A tyrosine on one strand of the target, a DUF190 domain-containing protein from Burkholderiaceae, meets the second helix of an 81-residue minibinder. Nearby, the binder's first strand pairs with another target strand. The structures and binding effects described here are model predictions, and experiments might show otherwise.

Target: MERGYQVTFYTQHDRRHGNKLLAEWLMDTLREMGIAGSTMMVCTEGLGHDHELHRYHFRSPHDQPVEVCMVVSEADCERVFRRLDDEEGLALFYARTPVEFGNAGGSQA

Starting binder: SSLKYKPGRMDLEHKKDKDNIYIKVTLEADDGKKVTFDVIVDKKTGDVDIDSDEEVEEFLEDPDVEYALYRQIDFILKLLQ

Predicted starting complex, target first:
């Protein structure tokens, strides 16, 4: 069993970084770094239950919340944030939660 | 109430016992200011109790921060069921 993090990056559908949508740029960057445990979610309804916030964010497609999630080792988490800190003009909100993860049959290595 | 305290990061440490999930949340704003507060989730009912003070409430007035907090609470609840 390995200790690491689940990290969710929170952005919006139409936000850009350079000539790309920010979420697409982020997914491309994670892929180039070899981060296998990442995914993107476009949030359209039902998240967060107190939630006039949802109604405001869904008034137009460019306001839709977008979440990019990764599950990474401690070392990969550090490597990703070093890469993001080096990116000029990037301001990206995230939430980080410790997790334990591993291979289901892989106790021998 | 100032919206200038838009955190760049949220860290959530969690633990559980038989009845509850306990989450310690740290919010760090762009200027390096940090606030910490506790959340207790009843595992049976899903009821959420947020123990915050005025400083924390200023951060939570930002709807993007509040959205992310409840999303992460839901994730942790599902992770630890």
């Amino acid at each position: 069993m390995e200790r690491g993090y689940q990290v969710t990056f929170y952005t919006q559908h139409d936000r850009r970084h350079g000539n790309k949508l920010l979420a697409e740029w982020l997914m491309d960057t994670l892929r180039e770094m070899g981060i296998a445990g990442s995914t993107m979610m476009v949030c359209t309804e039902g998240l967060g239950h107190d939630h006039e916030l949802h109604r405001y964010h869904f008034r137009s497609p460019h306001d839709q919340p977008v979440e990019v999630c990764m599950v990474v080792s401690e070392a990969d988490c550090e490597r990703v944030f070093r890469r993001l800190d080096d990116e000029e003009g990037l301001a990206l909100f995230y939430a980080r939660t410790p997790v334990e993860f591993g291979n289901a049959g892989g106790s021998q290595a | 109430s100032s919206l200038k305290y838009k955190p760049g990061r949220m860290d959530l440490e969690h633990k559980k016992d038989k009845d509850n999930i306990y989450i310690k949340v740290t919010l760090e704003a762009d200027d390096g200011k940090k606030v910490t507060f506790d959340v207790i989730v009843d595992k049976k009912t899903g009821d959420v109790d947020i123990d915050s003070d005025e400083e924390v409430e200023e951060f939570l007035e930002d709807p993007d921060v509040e959205y992310a907090l409840y999303r992460q609470i839901d994730f942790i609840l599902k992770l630890l069921q």

That tyrosine is target Y10, and the pairing runs along target Y94 to R96. Each trial applies mutations to the parent, the best binder so far, which stays unchanged unless they are adopted.

## Trial 1: L12P and I76A

Binder L12 hydrogen-bonds backbone to backbone with target R96, and helix residue I76 rests on target T97. Predicted binding is far weaker. No reliable pose emerges, plausibly because proline lacks the amide hydrogen used in strand pairing and alanine offers less packing.

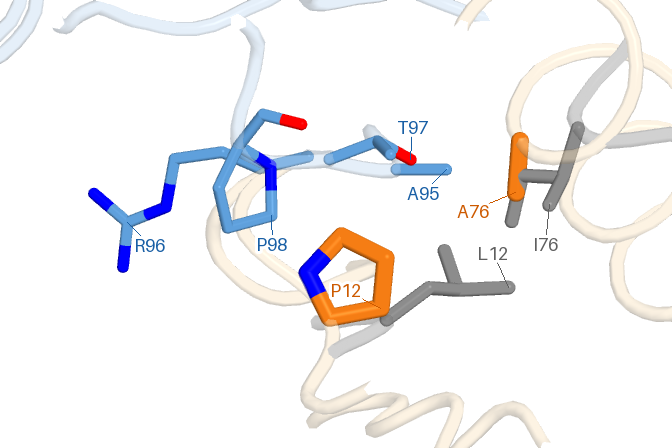
L12P and I76A, overlaid on the parent's pose, with old side chains gray, new ones orange and target A95 to P98 blue. The close-ups each come from a single predicted structure, whose polar contacts are dashed; the discussion ignores those that don't recur across predictions.

## Trial 2: R9F and E13W

On the binder strand, R9 lies against target Y94 and E13 against target P98. The predicted effect is negative. Phenylalanine keeps the Y94 contact, but tryptophan finds no steady partner, perhaps being too bulky here.

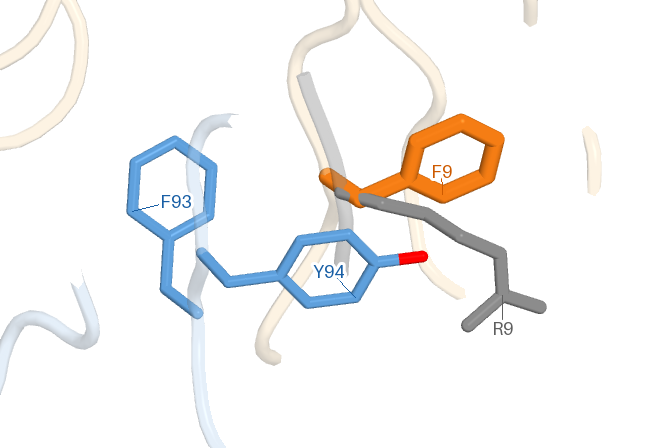
R9F beside target F93 and Y94.

## Trial 3: M10W and R71Q

Binder M10 contacts target F93 and A95 and pairs with the backbone of Y94 and R96. Binder R71 leans on target Y10 and forms a salt bridge with target E67. The mutations are predicted to diminish binding sharply. The binder cannot be placed confidently, possibly because tryptophan crowds the paired strands.

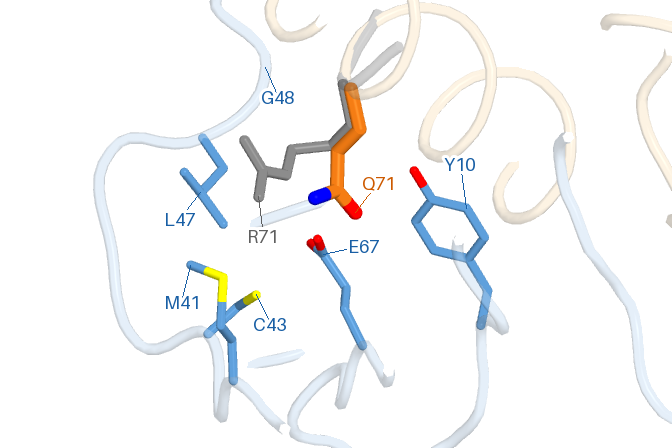
R71Q, overlaid on the parent's pose, near target Y10 and E67.

## Trial 4: R9E and R71L

Binder R9 touches target Y94, while binder R71 engages target Y10 and E67. Predicted binding is much weaker, with no dependable pose. The drop in positive charge may matter, though neither mutation is isolated.

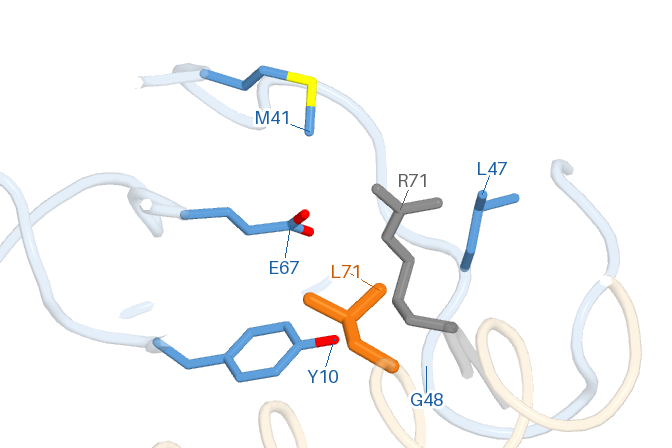
R71L with target Y10, L47 and E67.

## Trial 5: D11Y and R71F

Both original binder residues form salt bridges, D11 with target R96 and R71 with target E67. The predicted effect is negative. The new tyrosine meets target R96, and the phenylalanine target Y10, M41 and E67. The pose shifts and binder H14 loses its hydrogen bond to target P98, suggesting that the rings fit only at a cost elsewhere.

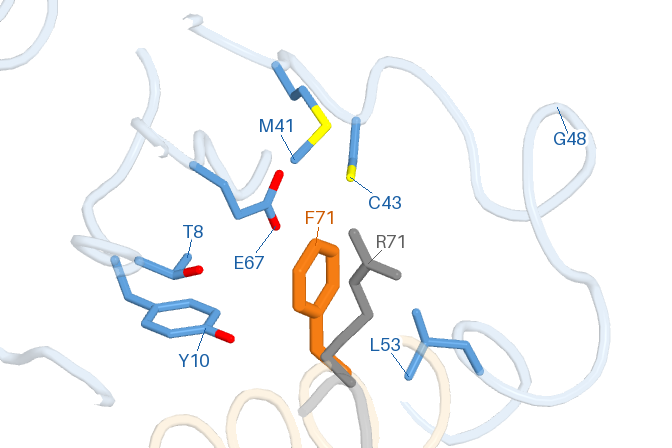
R71F among target Y10, M41 and E67.

## Trial 6: L12F and E66R

Binder L12 pairs with target R96, whereas helix residue E66 has no steady partner. Predicted binding is far weaker. Phenylalanine keeps the backbone bond and adds contact with target T97, and arginine stays unengaged, so the contacts do not explain the loss.

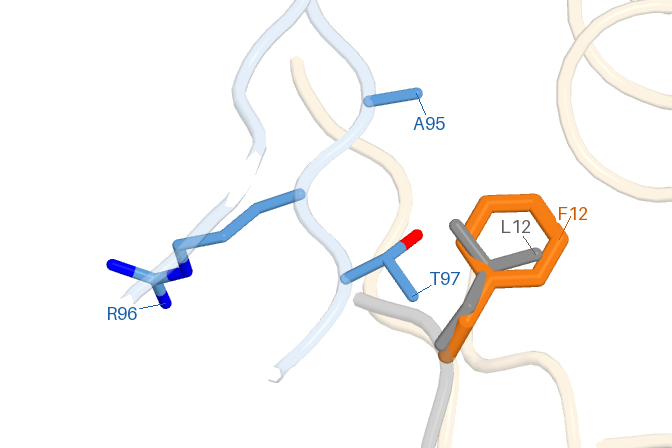
L12F beside target A95, R96 and T97.

## Trial 7: R9M and A68M

Binder R9 touches target Y94, and the helix's small A68 sits against target Y10 and F93. These mutations are predicted to diminish binding. Both methionines retain those contacts and binder M68 also reaches Y94, but the pose moves and binder M10 leaves F93. Position 68 may have little spare room.

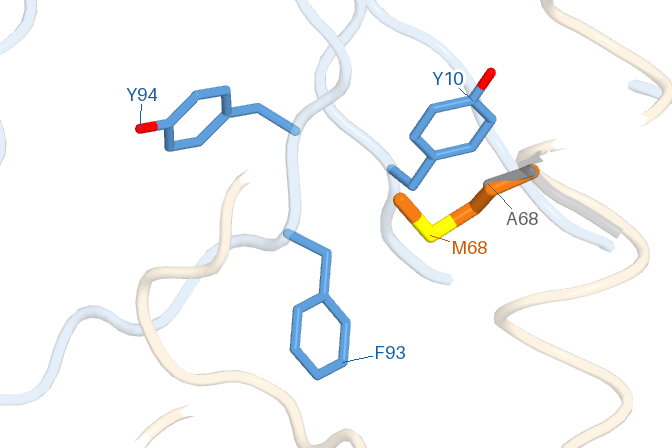
A68M with target Y10, F93 and Y94.

## Trial 8: G8R and A68E

Binder loop residue G8 bonds to the backbone of target Y94, while binder A68 faces target Y10 and F93. The predicted effect is strongly negative, and the pose is uncertain. Burying a charge against aromatic rings could be responsible, as could losing glycine's backbone freedom.

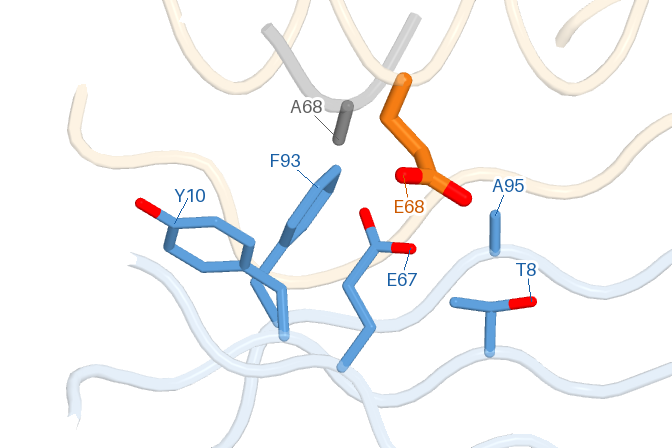
A68E near target Y10, E67 and F93.

## Trial 9: R9L and L12R

Along the binder strand, R9 contacts target Y94 and L12 pairs with target R96. Predicted binding is much weaker. No trustworthy pose is available to explain this, though arginine may be too long and polar for position 12.

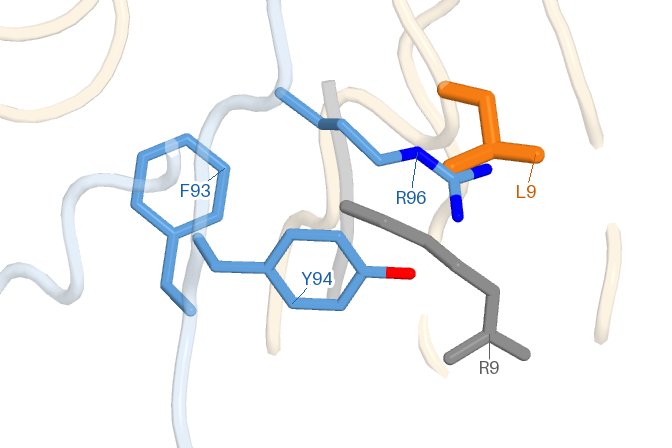
R9L, overlaid on the parent's pose, beside target F93, Y94 and R96.

## Trial 10: P7G and P63G

Binder P7 rests on target F93 from the loop, while helix residue P63 makes no steady contact. Predicted binding is stronger, and this variant becomes the parent. Binder G7 only grazes target A91 and L92, and G63 target Y56. Removing proline's constraints may let neighbouring residues settle better.

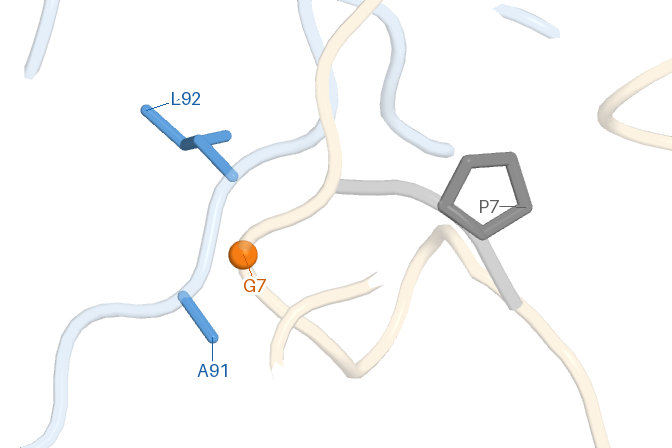
P7G near target A91 and L92, with the old binder overlaid on the new pose.

## Trial 11: L3M and Y67S

Binder loop residue L3 has no steady contact, while the helix's Y67 lies against target Y10, Y56 and P65 and hydrogen-bonds to target E67. The predicted effect is negative. Neither replacement engages the target, making the missing tyrosine the likelier cause.

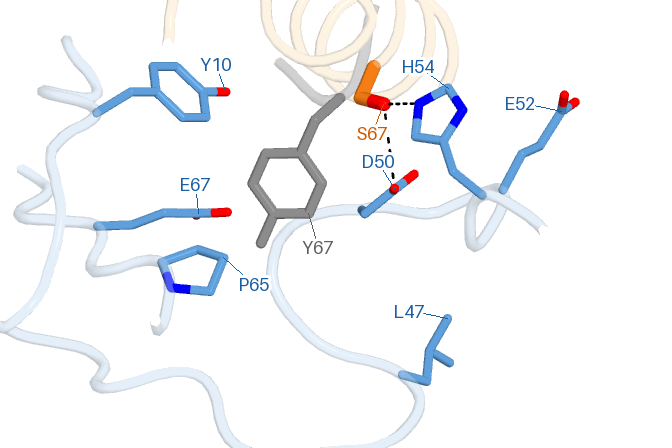
Y67S with target Y10, P65 and E67.

## Trial 12: Y5M and L79H

Binder Y5, in the loop, lacks a steady partner, and helix residue L79 just brushes target V99. The pair is predicted to boost binding and is adopted. Binder M5 now contacts target F93, and although H79 is unengaged, neighbouring L80 meets target V99. This nonpolar packing may outweigh the lost contacts of binder H14 and F75 with target P98 and T97, respectively.

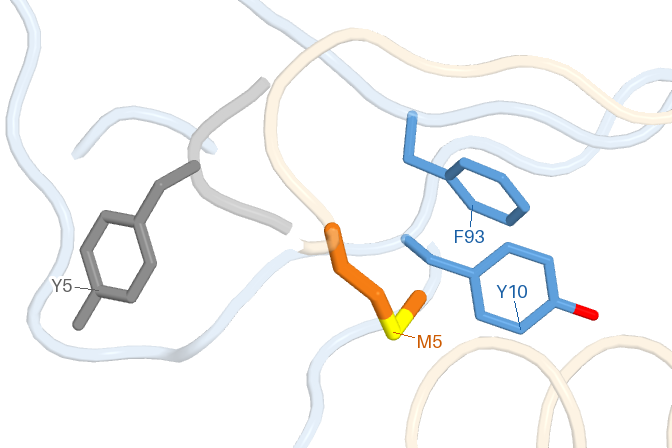
Y5M near target Y10 and F93, with the old binder overlaid on the new pose.

## Trial 13: L12F and L80F

Binder L12 pairs with target R96, and loop residue L80 touches target V99. Predicted binding is far weaker. Both contacts survive, binder F12 adds target A95 and T97, and binder Q72 gains a hydrogen bond to T97. The contacts offer no explanation, but a second large loss involving L12F casts suspicion on its bulk.

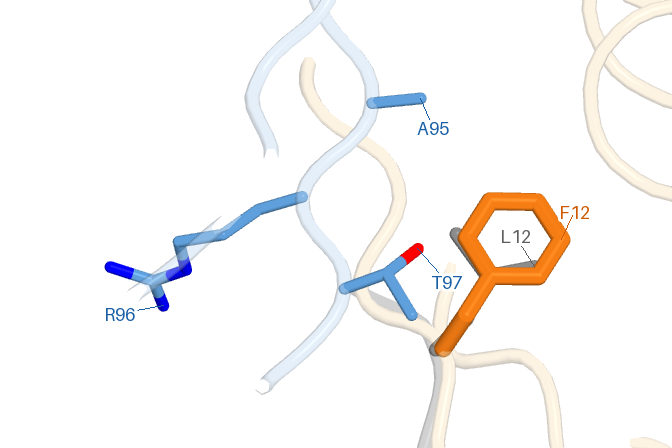
L12F against target A95, R96 and T97.

## Trial 14: K6E and D64M

Binder K6 lies against target R15 and makes backbone bonds with target L92 and F93, while helix residue D64 skims target Q12. The predicted effect is positive, and both mutations carry forward. Binder E6 keeps the backbone bonds, and M64 settles on target Y10 and P65. Binder R9 gains a hydrogen bond to target Y94, and binder V65 reaches target F93. Added hydrophobic packing, less repulsion from R15, or both may account for the gain.

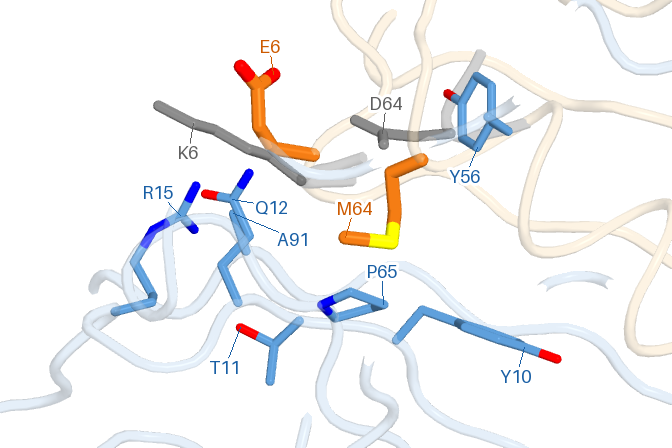
K6E and D64M with target Y10, Q12, R15 and P65.

## Trial 15: E6D and R71E

Binder E6 pairs with target L92 and F93, and binder R71 contacts target Y10, L47 and E67. Predicted binding is essentially unchanged, so the parent stays. Aspartate preserves the pairing, while binder E71 hydrogen-bonds to target Y10 and H49. These bonds may offset the like charge of nearby target E67 and lost contacts at binder R9, Y67 and Q72. The salt bridge appears dispensable in this parent.

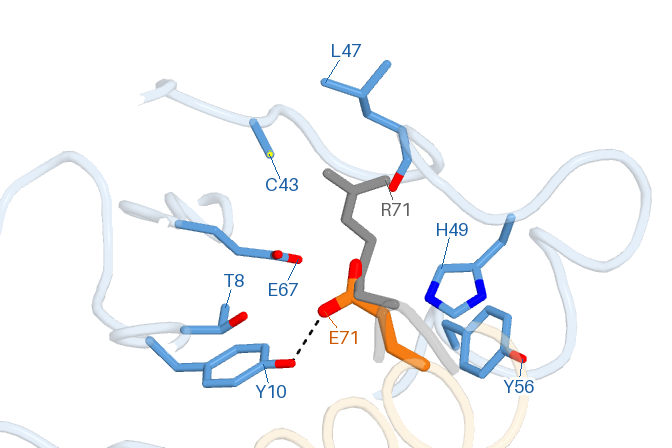
R71E among target Y10, H49 and E67.

## Trial 16: E6P and Y70H

Binder E6 holds target L92 and F93 through its backbone, and helix residue Y70 has no steady contact. The predicted effect is about neutral, and neither mutation is kept. Histidine remains unengaged, binder Y67 gains packing against target E67, and binder R9 loses its hydrogen bond to target Y94. Backbone pairing persists with proline, suggesting that position 6 does not need glutamate.

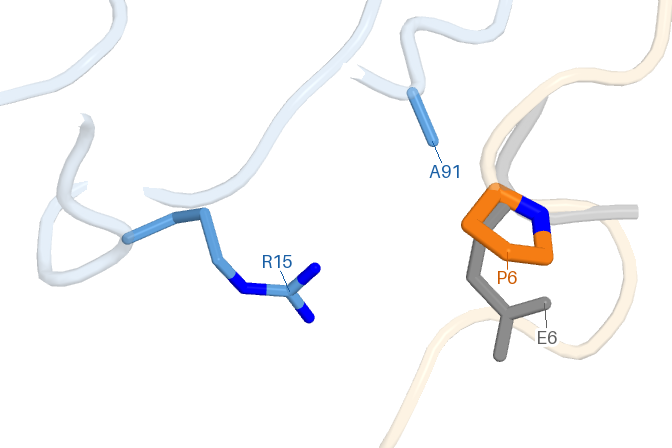
E6P near target R15 and A91.

## Trial 17: M5Y and L12V

Binder M5 rests on target F93, and binder L12 pairs with target R96. Together the mutations are predicted to diminish binding. Valine keeps its backbone bond, but tyrosine scarcely reaches F93, and binder E6 and R9 lose their hydrogen bonds to the target. A loosened loop may cost more than new contacts with target H51, L53 and R55 return.

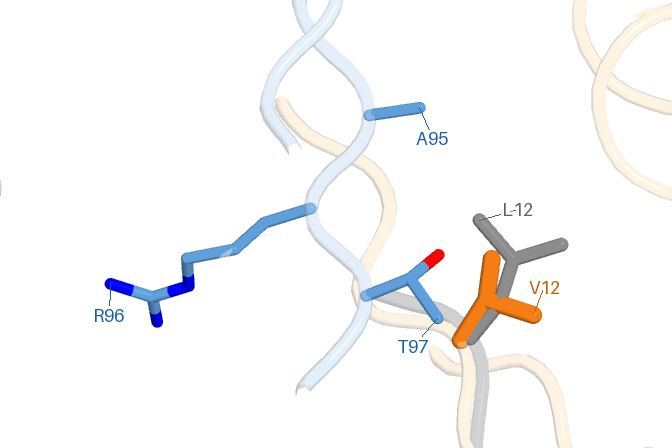
L12V beside target A95, R96 and T97.

## What the target wants

The best design comes from trial 14 and carries Y5M, K6E, P7G, P63G, D64M and L79H. Its interface is confidently modelled, and its predicted binding is far stronger than the starting binder's.

Final binder: SSLKMEGGRMDLEHKKDKDNIYIKVTLEADDGKKVTFDVIVDKKTGDVDIDSDEEVEEFLEDGMVEYALYRQIDFILKHLQ

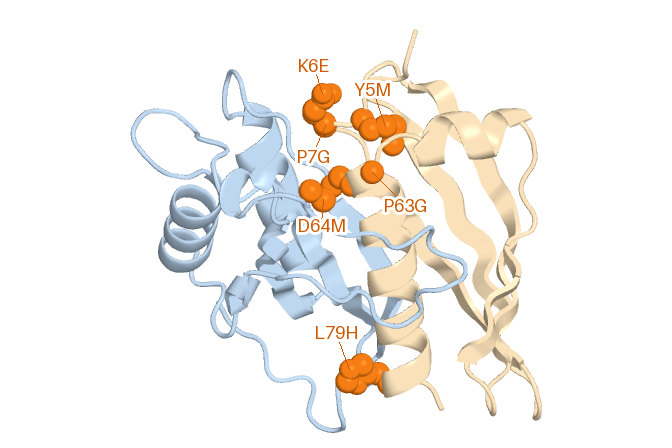
The final complex, with the target pale blue, the binder pale orange and side chains that differ from the start as orange spheres.

The predictions favor backbone pairing from binder positions 6, 8, 10 and 12 to target L92 through R96. Methionines at binder 5 and 10 cover target F93, while binder R9 and D11 engage target Y94 and R96. Glycines at 7 and 63 are favored as a pair over prolines.

Around target Y10, the favored helix offers methionine at 64, tyrosine at 67, a small alanine at 68 and a hydrogen-bonding glutamine at 72, a position never varied. Position 71 accommodates arginine or glutamate, each with polar partners.

Because mutations come in pairs, individual assignments remain inferences. With that caution, the predictions favor keeping binder G8 and L12, and avoiding large rings at 10 and 12, bulk or charge at 68, and loss of the ring at 67.